Student: The target is geranylgeranylglyceryl phosphate synthase from Zunongwangia profunda: MPKILDAIIKASKINKKLLAVLIDPEKFATENYSYFIEKLPEAVTHIFVGGSTATTAQSEVCVDFIKTKTNLPVILFPGDKEQITEKADGILLLSLISGRNPEYLIEQHIKAVPKLLNAGLEIIPTGYLLLDGGNQSAVARVSKTKPIQQDEIELIRNTALAGAMLGKQLVYLEAGSGALIPVSEKVIAEVKRDLNIPLIVGGGIRNATQLKKAYKAGADLVVIGTAFENGEFK

The starting design is an 80-residue minibinder: MKFIFKNKKFSKEAKKVFKKFIKYLLKNNPSSYKPSSFKKGEKRNGELFPLKDGSQLFIVYKKEGKTIYVRLYLIPKKKR

Modelled complex:
């Protein structure tokens, strides 16, 4: 039985809200990361590790360091197969279903199979949707795909539901790192309404008010990163 | 020990820092140290040591009985 996914599903069923901090392995080299990890807010339930350009070595060192400082689950949120390390507890196996680039739909997964078969990671199939956050995100640039505009409610909802029907076990709505506009409450609510798997929301959430709005709209797990890393989240 | 430093990327300073730190850990108990890869989920400690060349030595360790199990990482300076 998958430990990480089962706990997320159980939390969702009892309306217990989850909070992940996203750590970029490339930025990990700063001297403040040990202090940062030791001072995580009490509400944090998960650590996500991922970046656009992190190497295997950077990812492994980052994960191993985090595992020395906390008992929270450490879940890979990789940009590509190079960010897979067996030191983590699990991996969000992301398929960028908002786009039509086969590299991020299936090809990276095919290339990753040899590492994943023997890594002992809990593998969590995740439908990943990039939505417009008011700026050009790294995801859009690297994947060479366009974000879905947040007013395209039916397209967003049907994309997420199709992901669930195809066997994804989580849906992740991504506004982009550094997004000016987080995923709207309307989008979250419309997607959650018919979704029977947990919903993750990230990008552009910088304060407690935005966090509470995402949860109230139906997010099961919210990801914070840029605001938290810069000390903006209070 | 030589096999802990098999990767020759470790500078003289990094080796010196490790030897100093391991002596500190060994001063009472335990009495020896060995390399370890540490399995997933294994509880362990870690310390970061900045080096003069801008890199960092990261030491992962765990005390078990009379032995300290260790693994070393070198975090290179970020290039411009």

How does it sit on the target?

Tutor: It has no reliable predicted pose, so none of its residues can be assigned contacts. Every structure and binding effect here is a computational judgment of a modelled interface, not a measurement.

Student: The first step is K43->H + R44->S + N45->F + F58->N, spanning a binder loop and strands 2 and 3. Is it likely to make the binder stickier?

Tutor: No, it is predicted to be less sticky. The pose remains uncertain, so contacts cannot explain why.

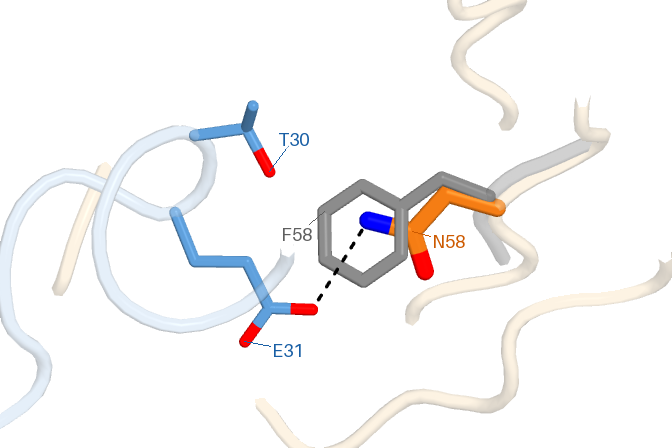
F58->N near target T30 and E31, with the old binder overlaid on the new pose, the old side chain gray, the new one orange and target residues blue. Here and below, any dashes link polar atoms that lie close in one sampled model; only those that persist from model to model count as bonds in the text.

Student: Does F38->Q + K40->H + G46->Y + Y73->N, in the loop and strands 2 and 4, push affinity up or down?

Tutor: Down, by prediction, again without a dependable pose. Two aromatics become polar and a glycine gains bulk, but these effects cannot be separated.

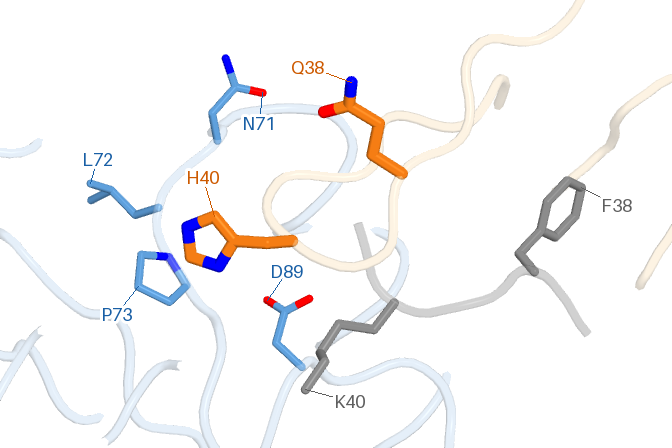
K40->H + F38->Q near target N71, L72, P73 and D89, with the old binder overlaid on the new pose.

Student: If the binder carried K40->T + R44->S + R71->Y + Y73->L, in the loop and strand 4, would binding get stronger?

Tutor: No, it is expected to weaken. Its placement stays unresolved, so blaming the lost positive charges is only a guess.

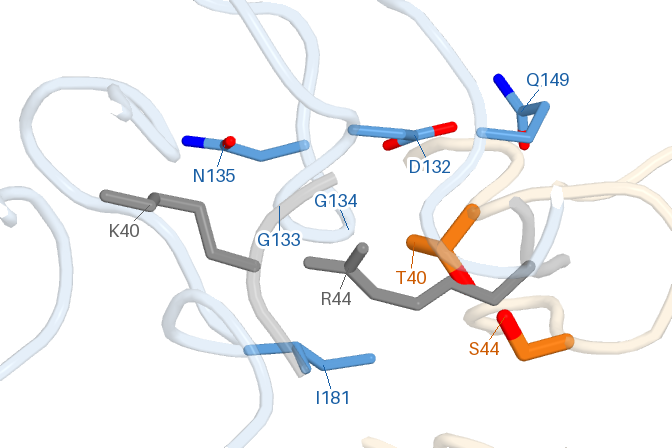
K40->T + R44->S near target D132, N135, Q149 and I181, with the old binder overlaid on the new pose.

Student: Describe the change in predicted affinity from P50->H + F58->W + R71->K + Y73->M, across strands 2 to 4.

Tutor: It holds about steady, with no settled pose. Keeping binder position 58 aromatic and 71 positive may limit the disturbance.

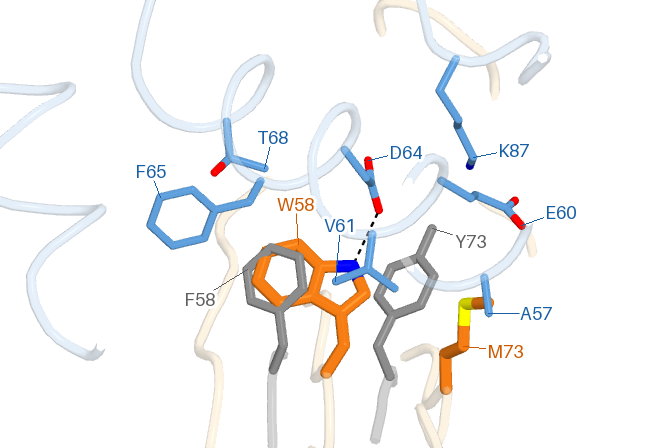
F58->W + Y73->M near target E60, V61, D64, F65 and K87.

Student: Is S37->K + G46->H + Q56->M + V60->K, in the loop and strands 2 and 3, likely to make it stickier?

Tutor: No, it is computed to be less sticky, with no trustworthy contacts to explain that. The starting design remains the current lead.

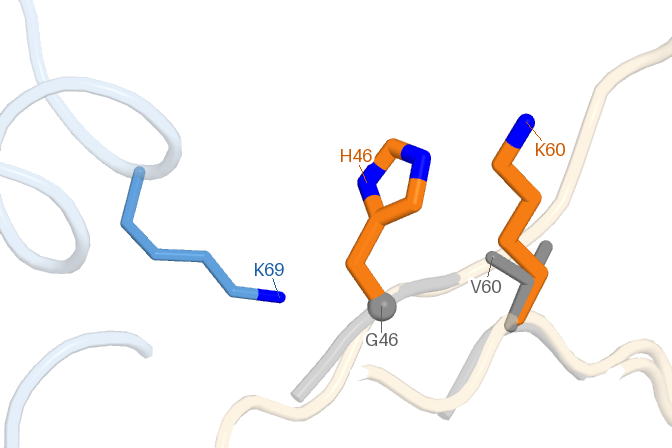
G46->H + V60->K near target K69, with the old binder overlaid on the new pose.

Student: Which way does V60->R alone, on strand 3, push affinity?

Tutor: Down, in the prediction, and the pose is still unclear. Both designs with a long, positive side chain here lose ground, suggesting that compact, strand-friendly valine fits better.

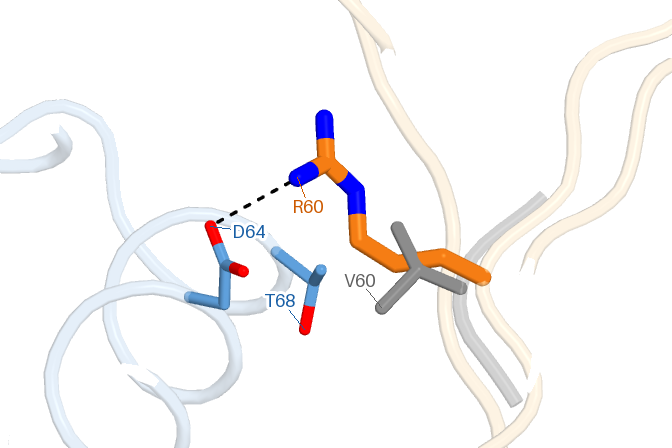
V60->R near target D64 and T68.

Student: If the loop carried S37->D, would binding get stronger?

Tutor: Yes, predicted binding strengthens, and this becomes the current lead. A pose emerges in which the backbone of binder D37 hydrogen bonds to target K87. That bond does not use the side chain, so aspartate may help indirectly, by shaping the loop or offsetting nearby positive charge.

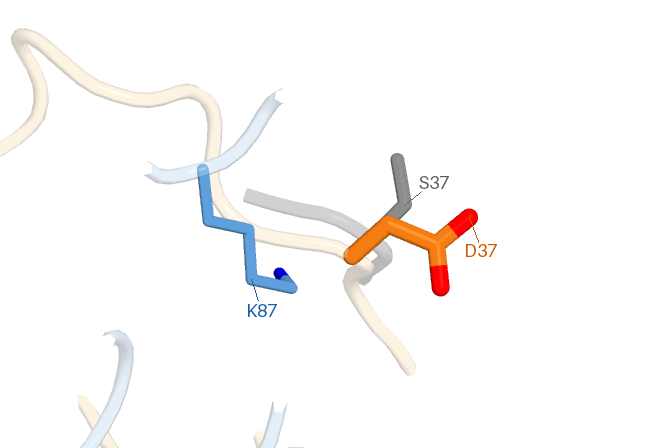
S37->D near target K87.

Student: Next is K40->Y + F58->I + Y73->K. Binder K40 rests against target K87 and A88 and hydrogen bonds to the target's G120 backbone. Binder F58 lies against target D64 and F65, while binder Y73 touches target V61 and hydrogen bonds to target D64. Is the result likely to be stickier?

Tutor: No, it is predicted to be far less sticky, and the pose becomes unreliable. Disturbing several interface residues together probably costs too much, though none can be singled out.

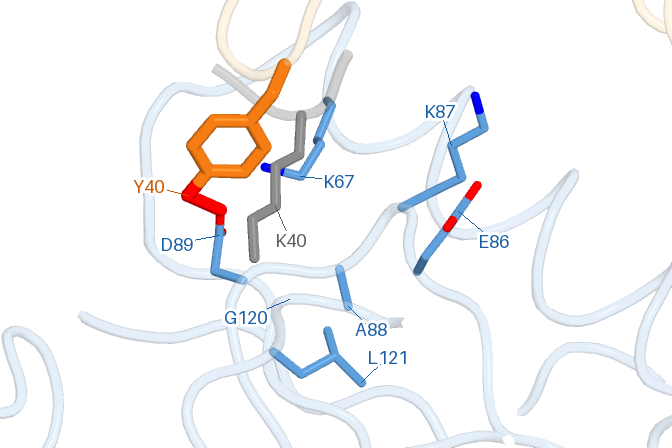
K40->Y near target K67, E86, K87, A88, D89 and G120.

Student: Consider N28->K + P35->M + N45->K + F58->L. Binder N28 and P35 make no lasting contact, N45 grazes target T68, and F58 meets target D64 and F65. Does affinity go up or down?

Tutor: Neither direction, it seems from the prediction, so the current lead stays. Binder K45 still grazes target T68, and L58 keeps target F65. Elsewhere, binder K78 gains target N32, while binder D37 and R44 lose their contacts with target K87 and K67, respectively. Binder R71 is no longer close to the like charge of target K87, so gains and losses may cancel.

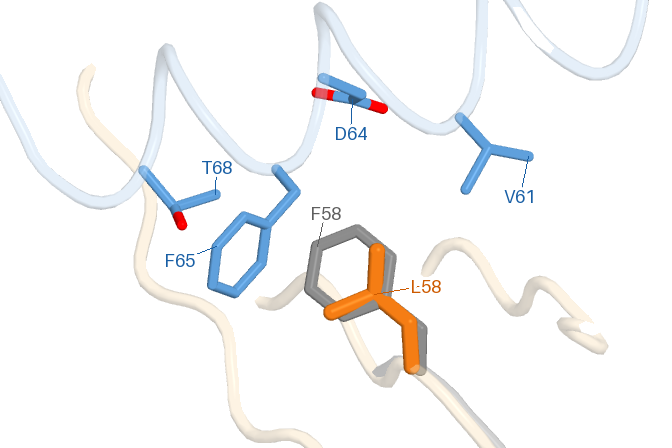
F58->L near target V61, D64, F65 and T68.

Student: Binder K78, in a loop, leans on target T30. With K78->N, would binding get stronger?

Tutor: No, modelled binding stays about the same, and the substitution is not kept. The shorter asparagine only brushes target A29 and T30, suggesting that lysine's contact contributes little.

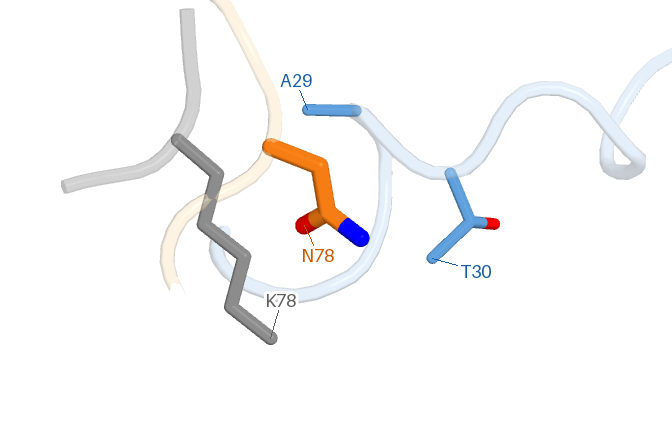
K78->N near target A29 and T30.

Student: Describe the change in predicted affinity from E13->D + K40->R + F58->L. Binder E13, in helix 2, has no stable target contact, K40 meets target K87, A88 and G120, and F58 covers target D64 and F65.

Tutor: Predicted affinity rises, and all three substitutions enter the current lead. Binder R40 hydrogen bonds to the backbone of target E86, A88, A119 and G120, and nestles against target K87. Binder L58 retains target F65, D13 makes no stable contact, and D37 now sits near the like charge of target E60. Arginine's guanidinium group can reach several backbone carbonyls at once, making it the plausible contributor, although it is not tested alone.

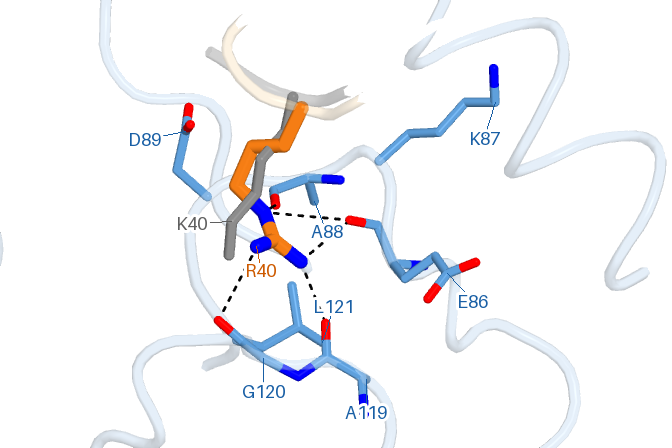
K40->R near target E86, K87, A88, D89, A119 and G120.

Student: Now take R40->E + R44->W + L48->H + I75->V. Binder R40 makes those backbone bonds, and R44 forms a salt bridge with target D64 while touching target K67. Binder L48 contacts target F65, and I75 contacts target F28 and V61. Is this likely to be stickier?

Tutor: No, it is expected to be much less sticky, with no credible pose left. Glutamate cannot donate arginine's hydrogen bonds, tryptophan cannot form the salt bridge, and the other substitutions may weaken hydrophobic packing. Any of these could contribute.

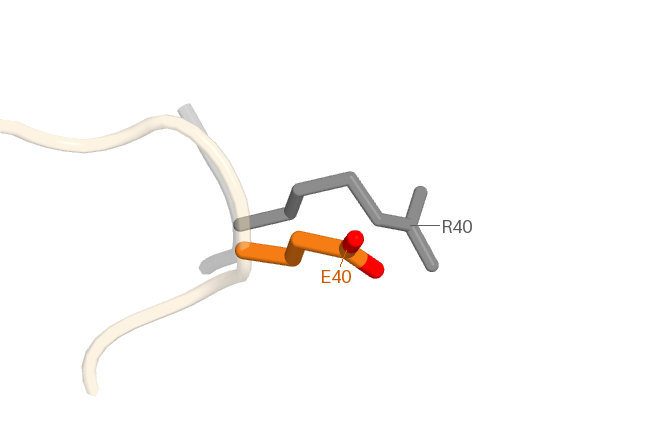
R40->E, with the old binder overlaid on the new pose and no target residue close enough to draw.

Student: Does I22->L + S36->V + G41->D push affinity up or down? None of those binder residues consistently touches the target.

Tutor: Sharply down, by prediction, and the binder loses its defined placement. Direct contacts do not explain it. Binder S36 and G41 flank the contacting loop residues, so replacing them may distort that loop, but the substitution in helix 2 could also disturb the fold.

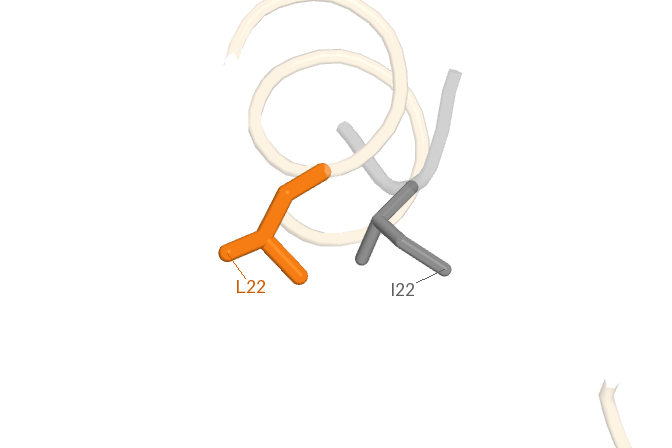
I22->L, with the old binder overlaid on the new pose and no target residue close enough to draw.

Student: If the binder carried Y33->L + E42->D + P50->K + K62->R, would binding get stronger? These residues, in three strands and the loop, also lack consistent target contacts.

Tutor: Yes, it is predicted to strengthen, and all four join the current lead. The new residues make no lasting contacts either. Binder R44 gains packing against target T68, binder D37 leaves the vicinity of target E60, and binder L48 loses target F65. A small repositioning that eases repulsion is possible, but the cause is uncertain.

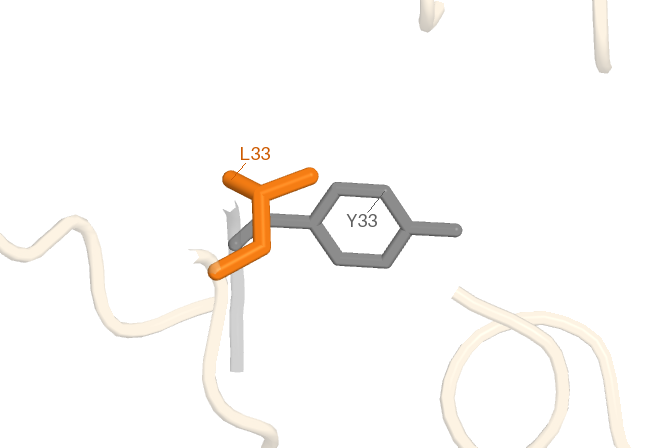
Y33->L, with no target residue close enough to draw.

Student: Binder Q56, on strand 3, hydrogen bonds to the backbone of target A29. Describe the change in predicted affinity from Q56->T.

Tutor: It holds about steady, so the current lead keeps glutamine. Threonine makes no stable contact, and binder F38 loses its backbone bond to target K87. Possibly in compensation, binder L48 regains target F65, and binder R80 hydrogen bonds to the backbone of target P25 and E26.

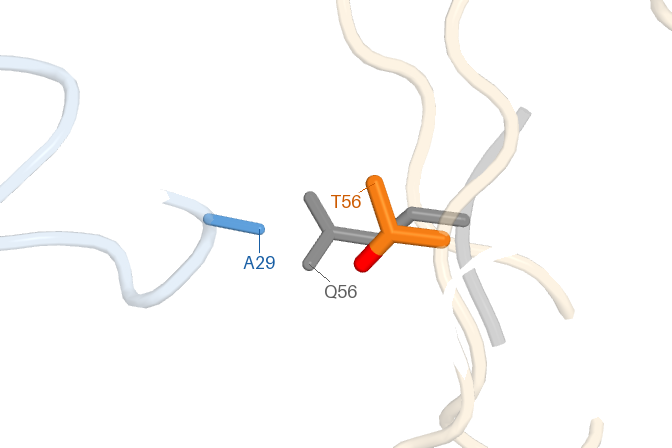
Q56->T near target A29.

Student: Binder R71, on strand 4, forms a salt bridge with target E60 but lies near the positive target K87. Is R71->D likely to make the binder stickier?

Tutor: No, it is predicted to be far less sticky. Binder D71 and D37 both form salt bridges with target K87, but they approach the negative target D64 and E86, respectively. Binder D37 loses its backbone bond to target K87, and binder R40 loses its bonds to target E86 and A88. The reversed charge probably suits this acidic helix poorly and unsettles the binder's loop too.

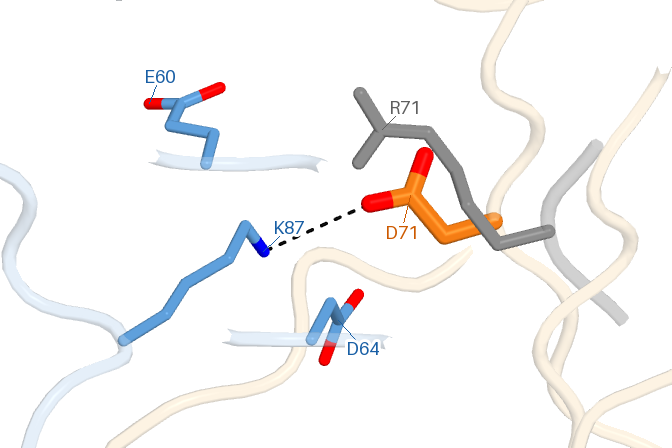
R71->D near target E60, D64 and K87.

Student: Which design comes out best overall?

Tutor: The current lead, carrying E13->D + Y33->L + S37->D + K40->R + E42->D + P50->K + F58->L + K62->R: MKFIFKNKKFSKDAKKVFKKFIKYLLKNNPSSLKPSDFKRGDKRNGELFKLKDGSQLLIVYRKEGKTIYVRLYLIPKKKR

Its predicted binding is far better than the starting design's, though confidence in the interface is only moderate.

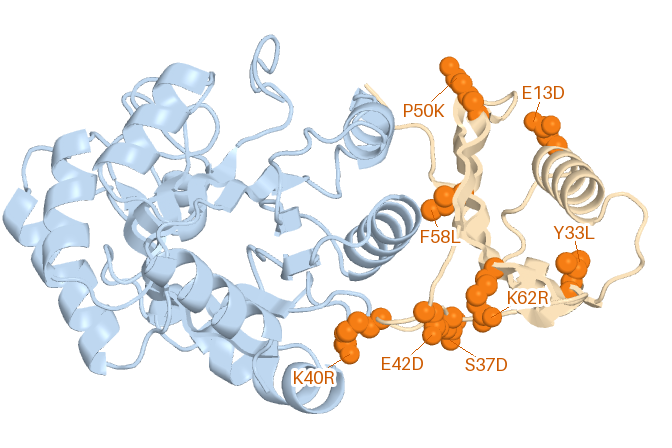
The final complex, with the target pale blue, the binder pale orange and side chains that differ from the start as orange spheres.

Student: What does this target want from a binder?

Tutor: Against the target's loops, the predictions favor aspartate at binder position 37, beside target K87, and apparently arginine at 40, donating hydrogen bonds to the target backbone. Along the target's helix, they favor positive side chains at binder positions 71 and 44, paired with target E60 and D64. Packing comes from binder L58 on target F65, binder V60 on target D64 and T68, and binder I75 on target F28, A29 and V61. Binder Y73 adds both a ring for packing and hydrogen bonds to target D64 and K87.

Binder positions 56 and 78 appear tolerant. The predictions argue against a negative charge at 71, a long positive side chain at 60, and replacing several contact residues with unlike chemistry at once. More tentatively, they favor keeping the small S36 and G41 in the binder's loop.